Engineer: The feature that stands out at this site is an aspartate in a helix of the target, a negative charge beside a largely greasy patch. The target is a bacterial lipoprotein, possibly just one domain of it, and the binder is a nanobody of 113 residues. Here are the two chains, each numbered sequentially from its first residue.

Target sequence: MVQGVTLRAIQLAMDDFLPWNTHPPRDADDSQKCLYQRESYDVFTSPGPEGVMFVSVIPNPERCDLGGPPILDVSATYAIDVRGWRILAVRQ

Starting nanobody: QVQLQESGGGLVQPGGSLRLSCAASGTVLRITRMGWYRQAPGKERELVASINIVGFINYAESVEGRFTISRDNVKNTLYLQMNSLKPEDTAMYYCRDIIEDSWGQGTQVTVSS

In silico complex, binder last:
Amino acid sequence: MVQGVTLRAIQLAMDDFLPWNTHPPRDADDSQKCLYQRESYDVFTSPGPEGVMFVSVIPNPERCDLGGPPILDVSATYAIDVRGWRILAVRQ
Amino acid sequence: QVQLQESGGGLVQPGGSLRLSCAASGTVLRITRMGWYRQAPGKERELVASINIVGFINYAESVEGRFTISRDNVKNTLYLQMNSLKPEDTAMYYCRDIIEDSWGQGTQVTVSS
């Protein structure tokens, strides 16, 4: 079950990480094209300080070619303000 | 608080090139989503290009293939390389930190014969 507050926090993070109209480069190989799909990522949430939720976006190695780029290069963790609904910070 | 300063605009002939720069300073989250917007007189401000923390790029359809956004995280500087410029690219170009919703003052690009 995903609660509505959590869903909204995930949406904020994903709308920054990979907006719906994002296209891979014209010379992208298959691994790169795969990484430009939202379904290629697993999303993890955890509680932060009061009023903050952490949202981590991490590529699923089984979804894209196993020989793909290092996870650290294409993952991010967002700190979401769940009171004012804004991104406070983002890190790799 | 992020402060943004654009530079590199000017007058250029059709088919020409310009490179815009956006220097970021202050409390800079250099791993945030940054973007270039433009506004022609009498028109709404529109997104030109954006780049996120992992380097994923989104271009407006009208500039794809001609413009290239890039970022130097060491210098906290965002770039927009504009090639094959057309008169319809004439506009004030703004740099934006999308997360902080901070805007620069803009730099004018004019493409005319």

Which residues meet at the outset?

Analyst: The aspartate is the target's D16. The binder's R33, in CDR1, forms a salt bridge with it and also hydrogen-bonds to its backbone. In CDR2, N52 hydrogen-bonds to the backbone of the target's F17, V54 and F56 lie against F17 and its neighbors, I53 covers the strand end around V90, and N58 reaches N21 and T22. I99, in CDR3, rests on I87. All of this is computed: the structures are models, and every verdict on binding is a prediction read from a score of the modeled interface, not a measurement.

Engineer: Round one joins two CDR2 substitutions, N52F/V54F. Can two aromatic rings serve here?

Analyst: The pair scores below the parent, so the starting design stays. Before the change, N52 holds the backbone of the target's F17 and V54 sits on F17 and V74. Afterward, the model gives no dependable placement for either ring. One plausible reason is that two large side chains are too bulky for this spot, but the pair can't say which one matters more.

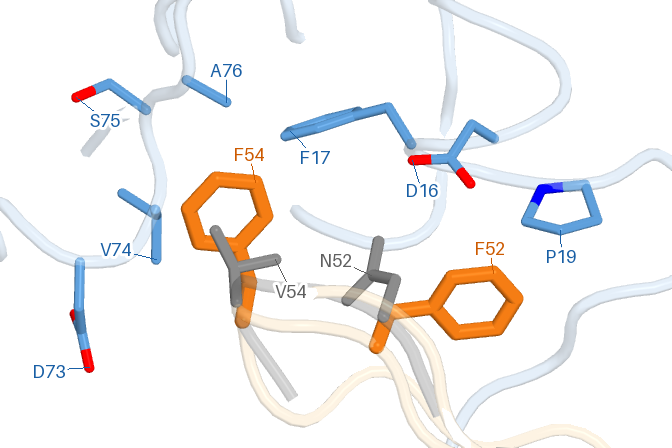
The nanobody's N52F/V54F, with old side chains in gray, new ones in orange and target residues including D16, F17 and V74 in blue. Here and below, any dashes link polar atoms that lie close in one sampled model; a bond that most other predictions lack is treated as absent in the text.

Engineer: Next is N52R/V54F: the same phenylalanine, but a positive charge at 52, with the target's D16 nearby.

Analyst: Inferior by the score again, and the parent is unchanged. The hydrogen bond from N52 and the V54 contacts with the target's F17 and V74 have no reliable replacement in the model. Without a trustworthy pose, the contacts can't explain the loss. What the two rounds share is V54F, though neither tests it alone.

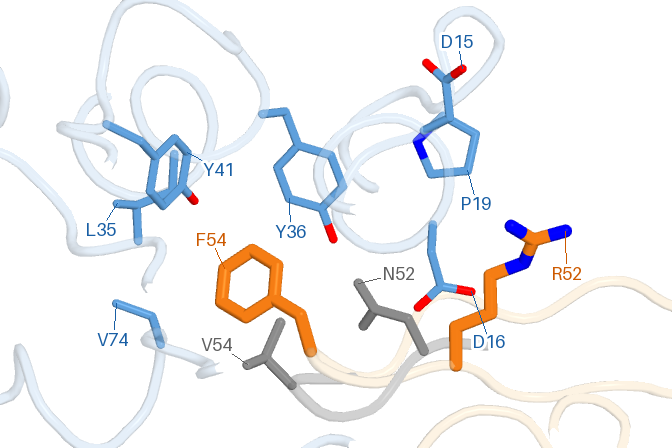
The nanobody's N52R/V54F beside target residues D16, Y36 and V74.

Engineer: Now a single, conservative substitution in CDR2: I53V, one carbon shorter.

Analyst: I53V is superior by the score and becomes the parent. Both side chains touch the same target residues, V90, R91 and Q92, so the listed contacts don't account for the gain. Elsewhere, R33 loses its contact with the target's P19. Valine keeps the greasy, branched character of isoleucine in slightly less volume, and perhaps the smaller size fits better.

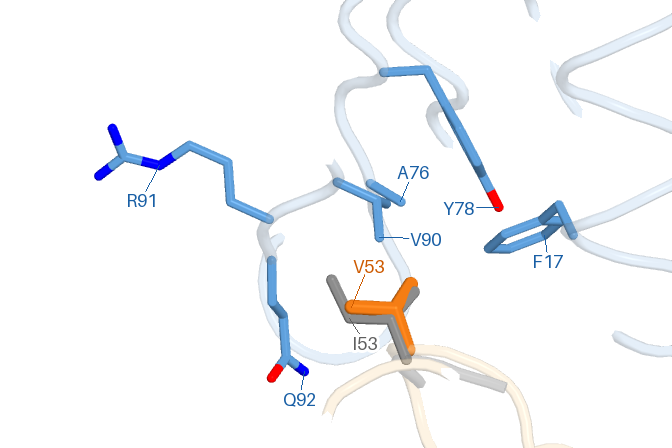
The nanobody's I53V near target residues V90, R91 and Q92.

Engineer: F56L/N58D comes next, also in CDR2. It swaps a ring for a smaller greasy side chain and an amide for an acid.

Analyst: The pair scores above the parent and is carried forward. F56 lies on the target's L18, L35 and Y36, while L56 lies on F17 and Y36. N58 only grazes P19, N21 and T22, whereas D58 settles against T22. R33 regains P19, and the backbones of I57 and E64 gain hydrogen bonds to the target's Y36 and R26. Those extra bonds may contribute, but credit can't be divided between the two substitutions.

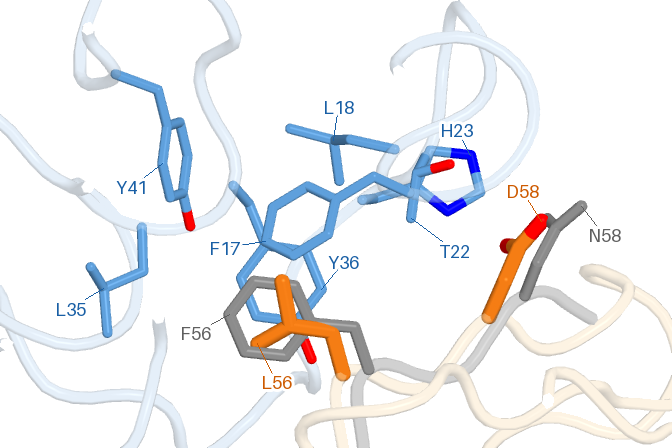
The nanobody's F56L/N58D near target residues F17, T22 and Y36.

Engineer: T32S/E100R pairs a small trim in CDR1 with a charge reversal in CDR3. Does it matter?

Analyst: Yes, it is superior by the score, and the new parent carries both. The contacts say little about why. T32 and S32 each make only slight contact with the target's V90, and neither E100 nor R100 touches the target steadily. The gain belongs to the pair and remains unexplained.

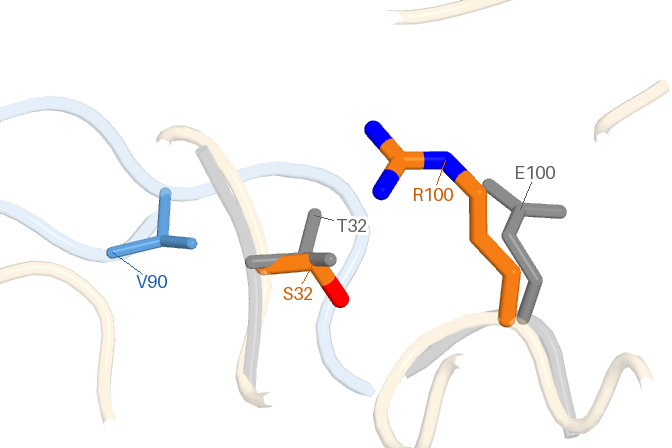
The nanobody's T32S/E100R, with the target's V90 drawn.

Engineer: Round six goes to the charged contact itself with R33N, joined by D58S. Asparagine can still hydrogen-bond, but it is shorter and neutral.

Analyst: It scores below the parent, which stays. R33 has a salt bridge with the target's D16, hydrogen bonds to the backbones of D16 and F17, and contact with P19. N33 keeps hydrogen bonds to D16 and its backbone but loses the rest. S58 still rests on T22, as D58 does. Losing the positive charge opposite an aspartate is a likely reason, though D58S could contribute.

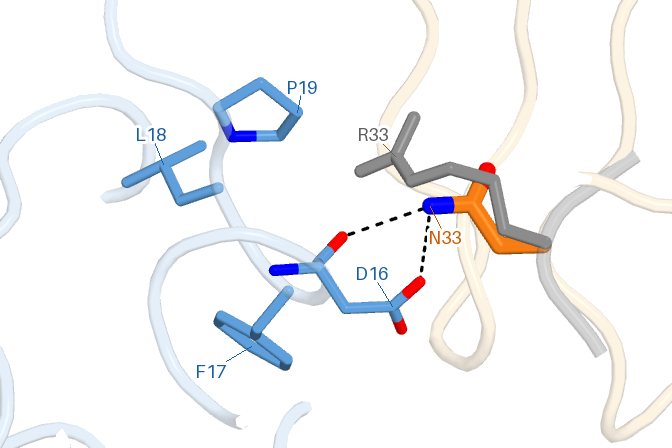
The nanobody's R33N near target residues D16, F17 and P19.

Engineer: L56F/D58A restores the ring at 56 and removes the acid at 58. Is more greasy surface welcome?

Analyst: No, this one falls far below the parent, and nothing is carried forward. F56 actually touches more of the target, reaching F17, L18, Y36 and V74, where L56 has F17 and Y36. A58 only skims T22. R33 also loses its bond to the F17 backbone, and the backbone bonds from I57 and E64 disappear. Those losses may outweigh the added contact, but the pair leaves the blame unassigned.

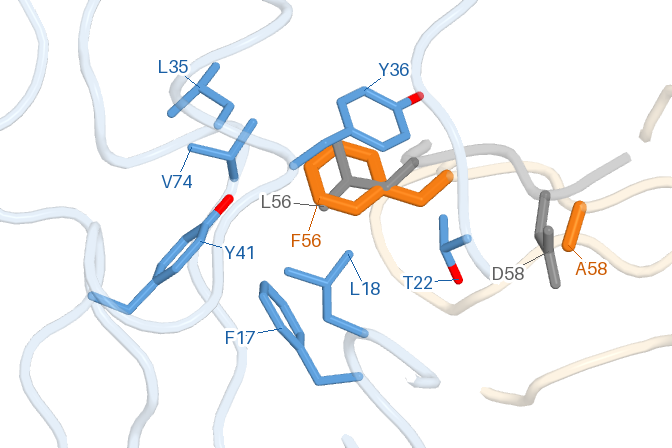
The nanobody's L56F/D58A near target residues F17, T22, Y36 and V74.

Engineer: S32A/I99V makes two small changes, one in CDR1 and one in CDR3.

Analyst: Inferior by the score, so the parent holds. A32 rests more fully on the target's V90 than S32 does, but V99 keeps only I87, where I99 also reaches D16 and V90. R33 loses its bond to the F17 backbone and its contact with P19. The reduced contact around R33 and 99 may explain the drop, without showing which substitution causes it.

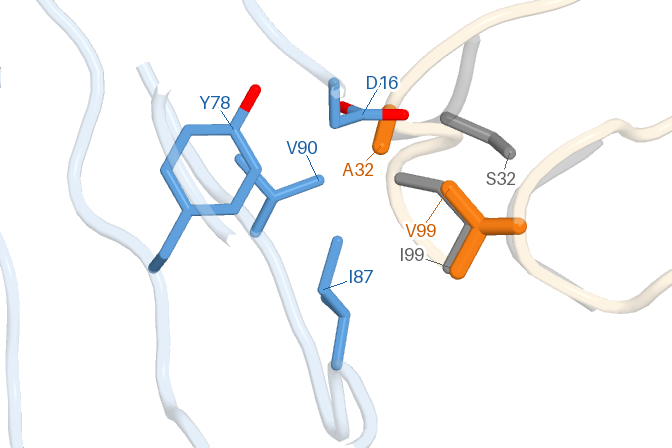
The nanobody's S32A/I99V near target residues D16, I87 and V90.

Engineer: Then N52L/I57V, both in CDR2. The first gives up a polar side chain, and the second barely changes shape.

Analyst: This pair scores level with the parent, so the parent stays. L52 trades the hydrogen bond to the F17 backbone for contact with the target's L18 and P19. V57 touches P25 and keeps the backbone bond to Y36. L56 gains L35, while R33 loses its bonds to the D16 and F17 backbones and V53 loses V90. Gains and losses may roughly cancel.

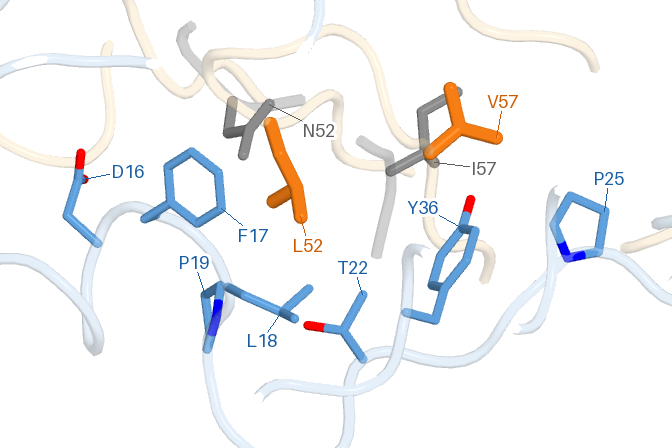
The nanobody's N52L/I57V near target residues F17, L18, P25 and Y36.

Engineer: I57W/I99Y puts large aromatic side chains in both CDR2 and CDR3.

Analyst: It ranks far below the parent, which remains in place, even though the contact list grows. W57 adds the target's P25 and keeps the backbone bond to Y36. Y99 leaves D16 and V90 for L12 and R86, stays on I87, and hydrogen-bonds to the backbones of W85 and I87. The new contacts don't explain the fall. Crowding from the added bulk is possible, and the two substitutions can't be separated.

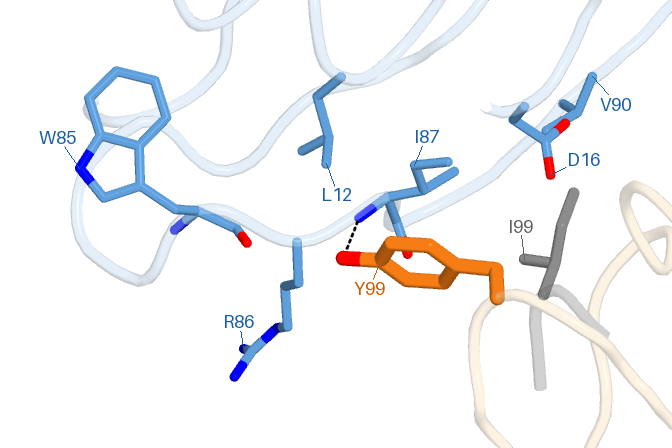
The nanobody's I99Y near target residues L12, W85, R86 and I87.

Engineer: V28D stands alone, placing a negative charge in CDR1.

Analyst: It is neither superior nor inferior: the score is about the same, and the parent is kept. Neither V28 nor D28 has steady contact with the target, so a flat result is unsurprising. The simplest inference is that this side chain lies outside the working interface.

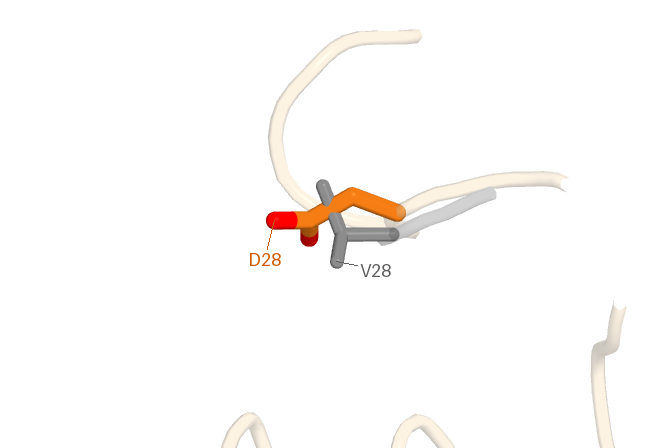
The nanobody's V28D, with no target residue close enough to be drawn.

Engineer: Now L56F by itself, with D58 left alone.

Analyst: Far inferior by the score, and the parent keeps L56. This isolates the ring, which is enough for a large predicted loss without any change at 58. Yet F56 touches the target's F17, L35, Y36 and V74, more than the F17 and Y36 that L56 covers. So contact count misleads here. The ring's extra bulk may fit this patch poorly, an inference the contacts alone can't confirm.

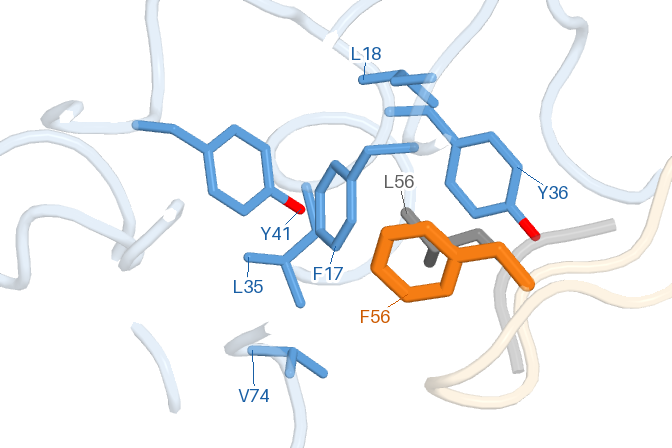
The nanobody's L56F near target residues F17, L35, Y36 and V74.

Engineer: S32M, also alone, offers a long, greasy side chain to the strand residues beside CDR1.

Analyst: It scores below the parent, so S32 stays. M32 lies across the target's I87, A89 and V90, where S32 only brushes V90. Greater greasy contact again fails to bring a better prediction. Perhaps a small polar side chain suits this position, close to both D16 and the strand, better than a long nonpolar one.

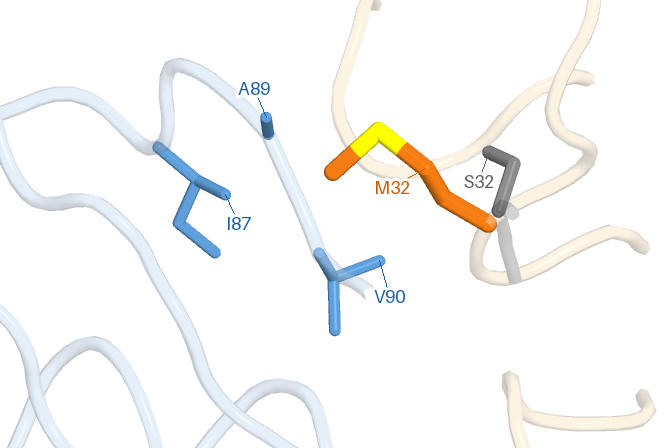
The nanobody's S32M near target residues I87, A89 and V90.

Engineer: N52V/V54Y returns to the middle of CDR2, with a small greasy residue at 52 and a ring with a hydroxyl at 54.

Analyst: The outcome is far below the parent, and neither substitution is kept. The parent's N52 bonds to the F17 backbone, and its V54 rests on the target's F17, V74 and S75. The model finds no dependable position for V52 or Y54, so it can't show what goes wrong. An aromatic side chain at 54 coincides with a loss once more, but again alongside a change at 52.

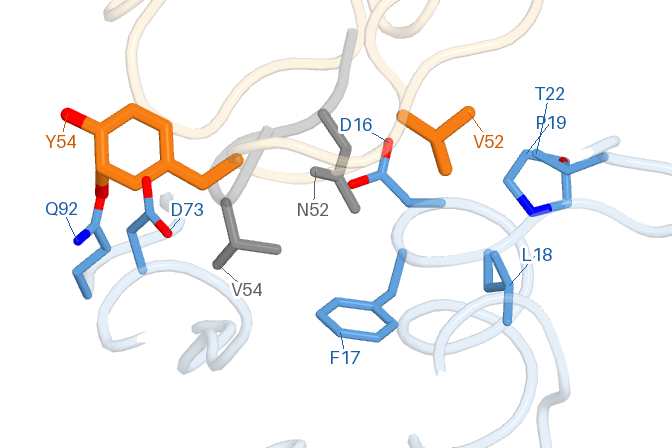
The nanobody's N52V/V54Y near target residues D16, F17 and D73.

Engineer: R33L/N52V removes the arginine's charge and the asparagine's polarity together.

Analyst: Far inferior by the score; the parent stands. R33's salt bridge with the target's D16 goes, as do the side-chain bonds from R33 and N52 to the target's backbone. Neither replacement has a reliable pose. Leucine and valine can't supply a charge or side-chain hydrogen bonds, which is a reasonable explanation for the pair, though not a verdict on either alone.

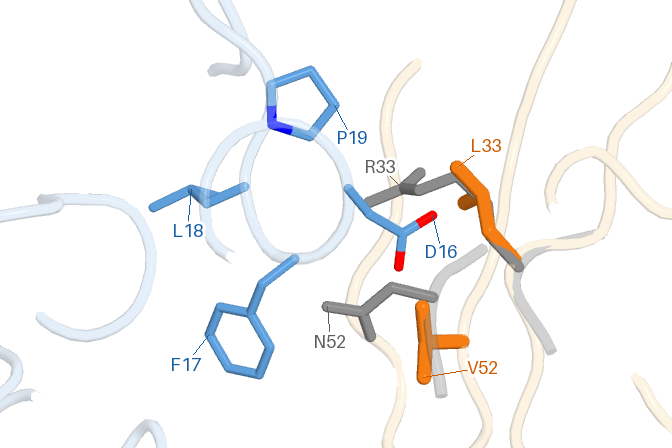
The nanobody's R33L/N52V laid onto the earlier design's pose, near target residues D16, F17 and P19.

Engineer: V53W is a single substitution again, much larger than the valine it replaces.

Analyst: It scores far below the parent, so V53 remains. W53 spreads over the target's V90, R91 and Q92, where V53 has only V90, and both S32 and the backbone of R33 gain hydrogen bonds to D16. On contacts alone it looks better. The likely objection is size: this position may have room for a compact side chain but not a large ring system.

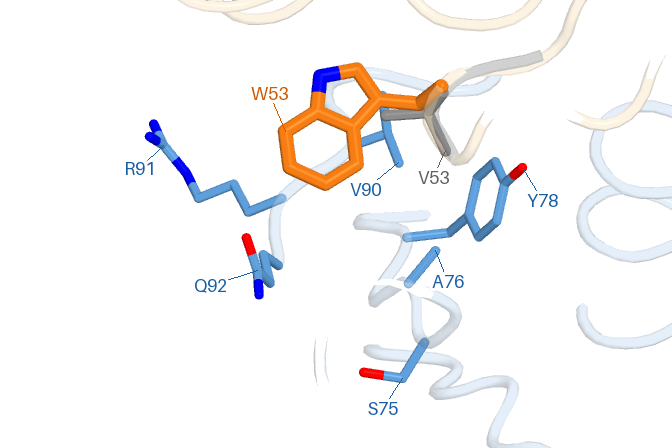
The nanobody's V53W near target residues V90, R91 and Q92.

Engineer: S32R/R33Y effectively moves the positive charge one position along CDR1 and puts a ring where it was.

Analyst: That also lands far below the parent, which is unchanged. R33's salt bridge with the target's D16, its bonds to the D16 and F17 backbones and its contact with P19 are no longer seen, and neither new side chain is placed with confidence. A charge at 32 evidently doesn't make up for the change at 33 in this pair, though the model can't show why.

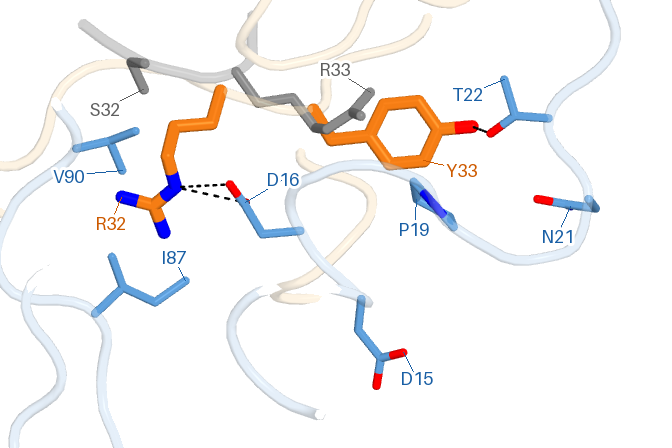
The nanobody's S32R/R33Y near target residues D16, P19, I87 and V90.

Engineer: I57A/I99A cuts both isoleucines down to alanine, one in CDR2 and one in CDR3.

Analyst: The pair is superior by the score and becomes the parent. A57 keeps the backbone hydrogen bond to the target's Y36, which fits a position where the side chain itself is not essential. A99 only grazes D16 and I87, losing the fuller contact of I99. S32 and the backbone of R33 gain bonds to D16, and N52 now lies against F17. Against that, L56 loses F17 and E64 loses its backbone bond to R26. The balance may favor the new D16 bonds, but the credit stays shared.

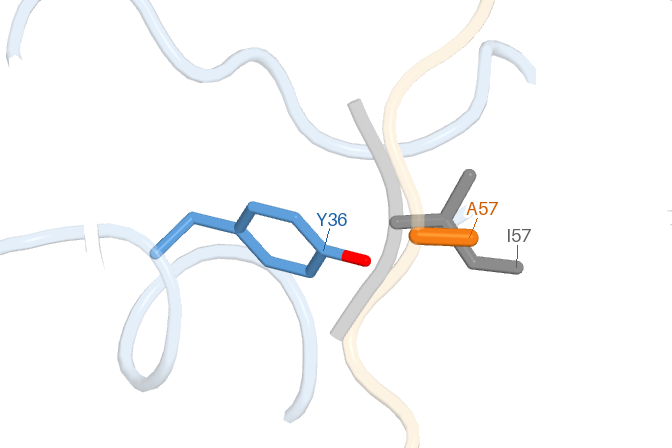
The nanobody's I57A near the target's Y36.

Engineer: R30T/S32N changes two CDR1 positions, giving up a positive charge at 30 and adding a larger polar group at 32.

Analyst: It scores above the parent and is carried forward. T30 still rests on the target's V90, as R30 does. S32 has a hydrogen bond to D16 and contact with V90, while N32 touches D16, I87 and V90 only lightly. Since the listed contacts weaken, they don't explain the improvement, and the pair doesn't reveal which substitution brings it.

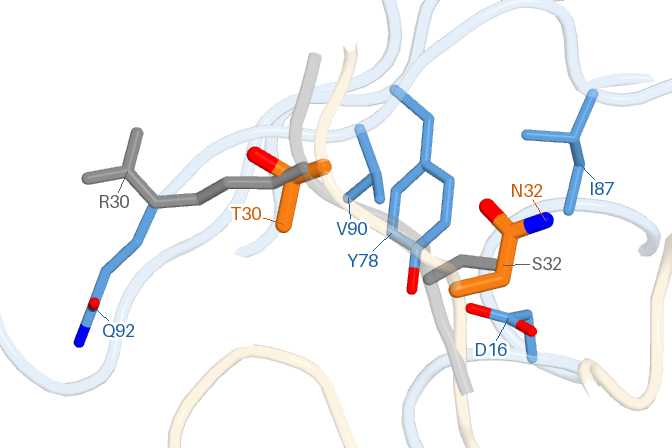
The nanobody's R30T/S32N near target residues D16, I87 and V90.

Engineer: So where does the design stand overall?

Analyst: This last parent is the overall best, and it scores far above the starting design. It differs by R30T, T32N, I53V, F56L, I57A, N58D, I99A and E100R. Its modeled interface is confident. R33 stays on the target's D16 and P19, N52 on F17, V53 on V90, V54 on F17, V74, S75 and Q92, and L56 on L35 and Y36. E64, in the framework, forms a salt bridge with the target's R26.

Final nanobody: QVQLQESGGGLVQPGGSLRLSCAASGTVLTINRMGWYRQAPGKERELVASINVVGLADYAESVEGRFTISRDNVKNTLYLQMNSLKPEDTAMYYCRDIARDSWGQGTQVTVSS

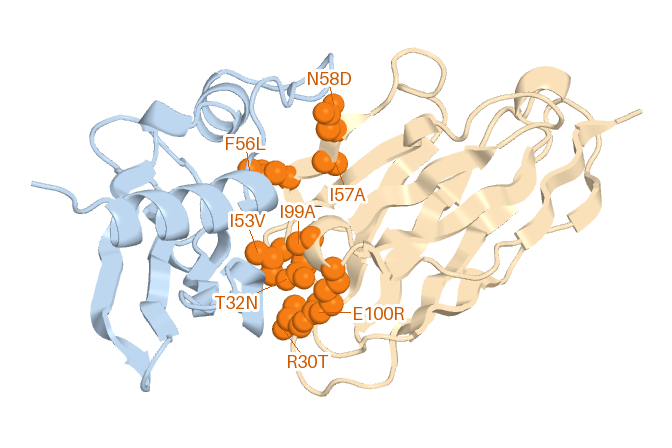
The whole final complex, with the target in pale blue, the nanobody in pale orange and the side chains that differ from the start as orange spheres.

Engineer: What does this target want from a binder?

Analyst: The predictions favor an arginine at 33, facing the target's D16. Asparagine, leucine and tyrosine all fare worse there, though always alongside another substitution. At 53 they favor a compact, branched greasy side chain: valine beats isoleucine, and tryptophan fails badly, each tested alone. At 56 they favor leucine over phenylalanine, and the single L56F makes that the clearest warning against judging by contact count.

At 32, small polar side chains do best. Serine and asparagine appear in pairs that gain, methionine loses by itself, and alanine and arginine lose in company. Valine at 54 is worth keeping, since every pair with an aromatic there loses, but 52 changes each time too. Asparagine at 52 is a sensible default rather than a strict need, because N52L with I57V holds level.

Alanine is favored at 57 and 99 as a pair, while the aromatic pair there does far worse. Aspartate at 58 is supported only in combination, as are threonine at 30 and arginine at 100, and position 28 appears indifferent. Overall, the predictions favor keeping a positive charge against D16, surrounding it with compact side chains, and avoiding large rings in CDR2, even when they seem to touch more of the target.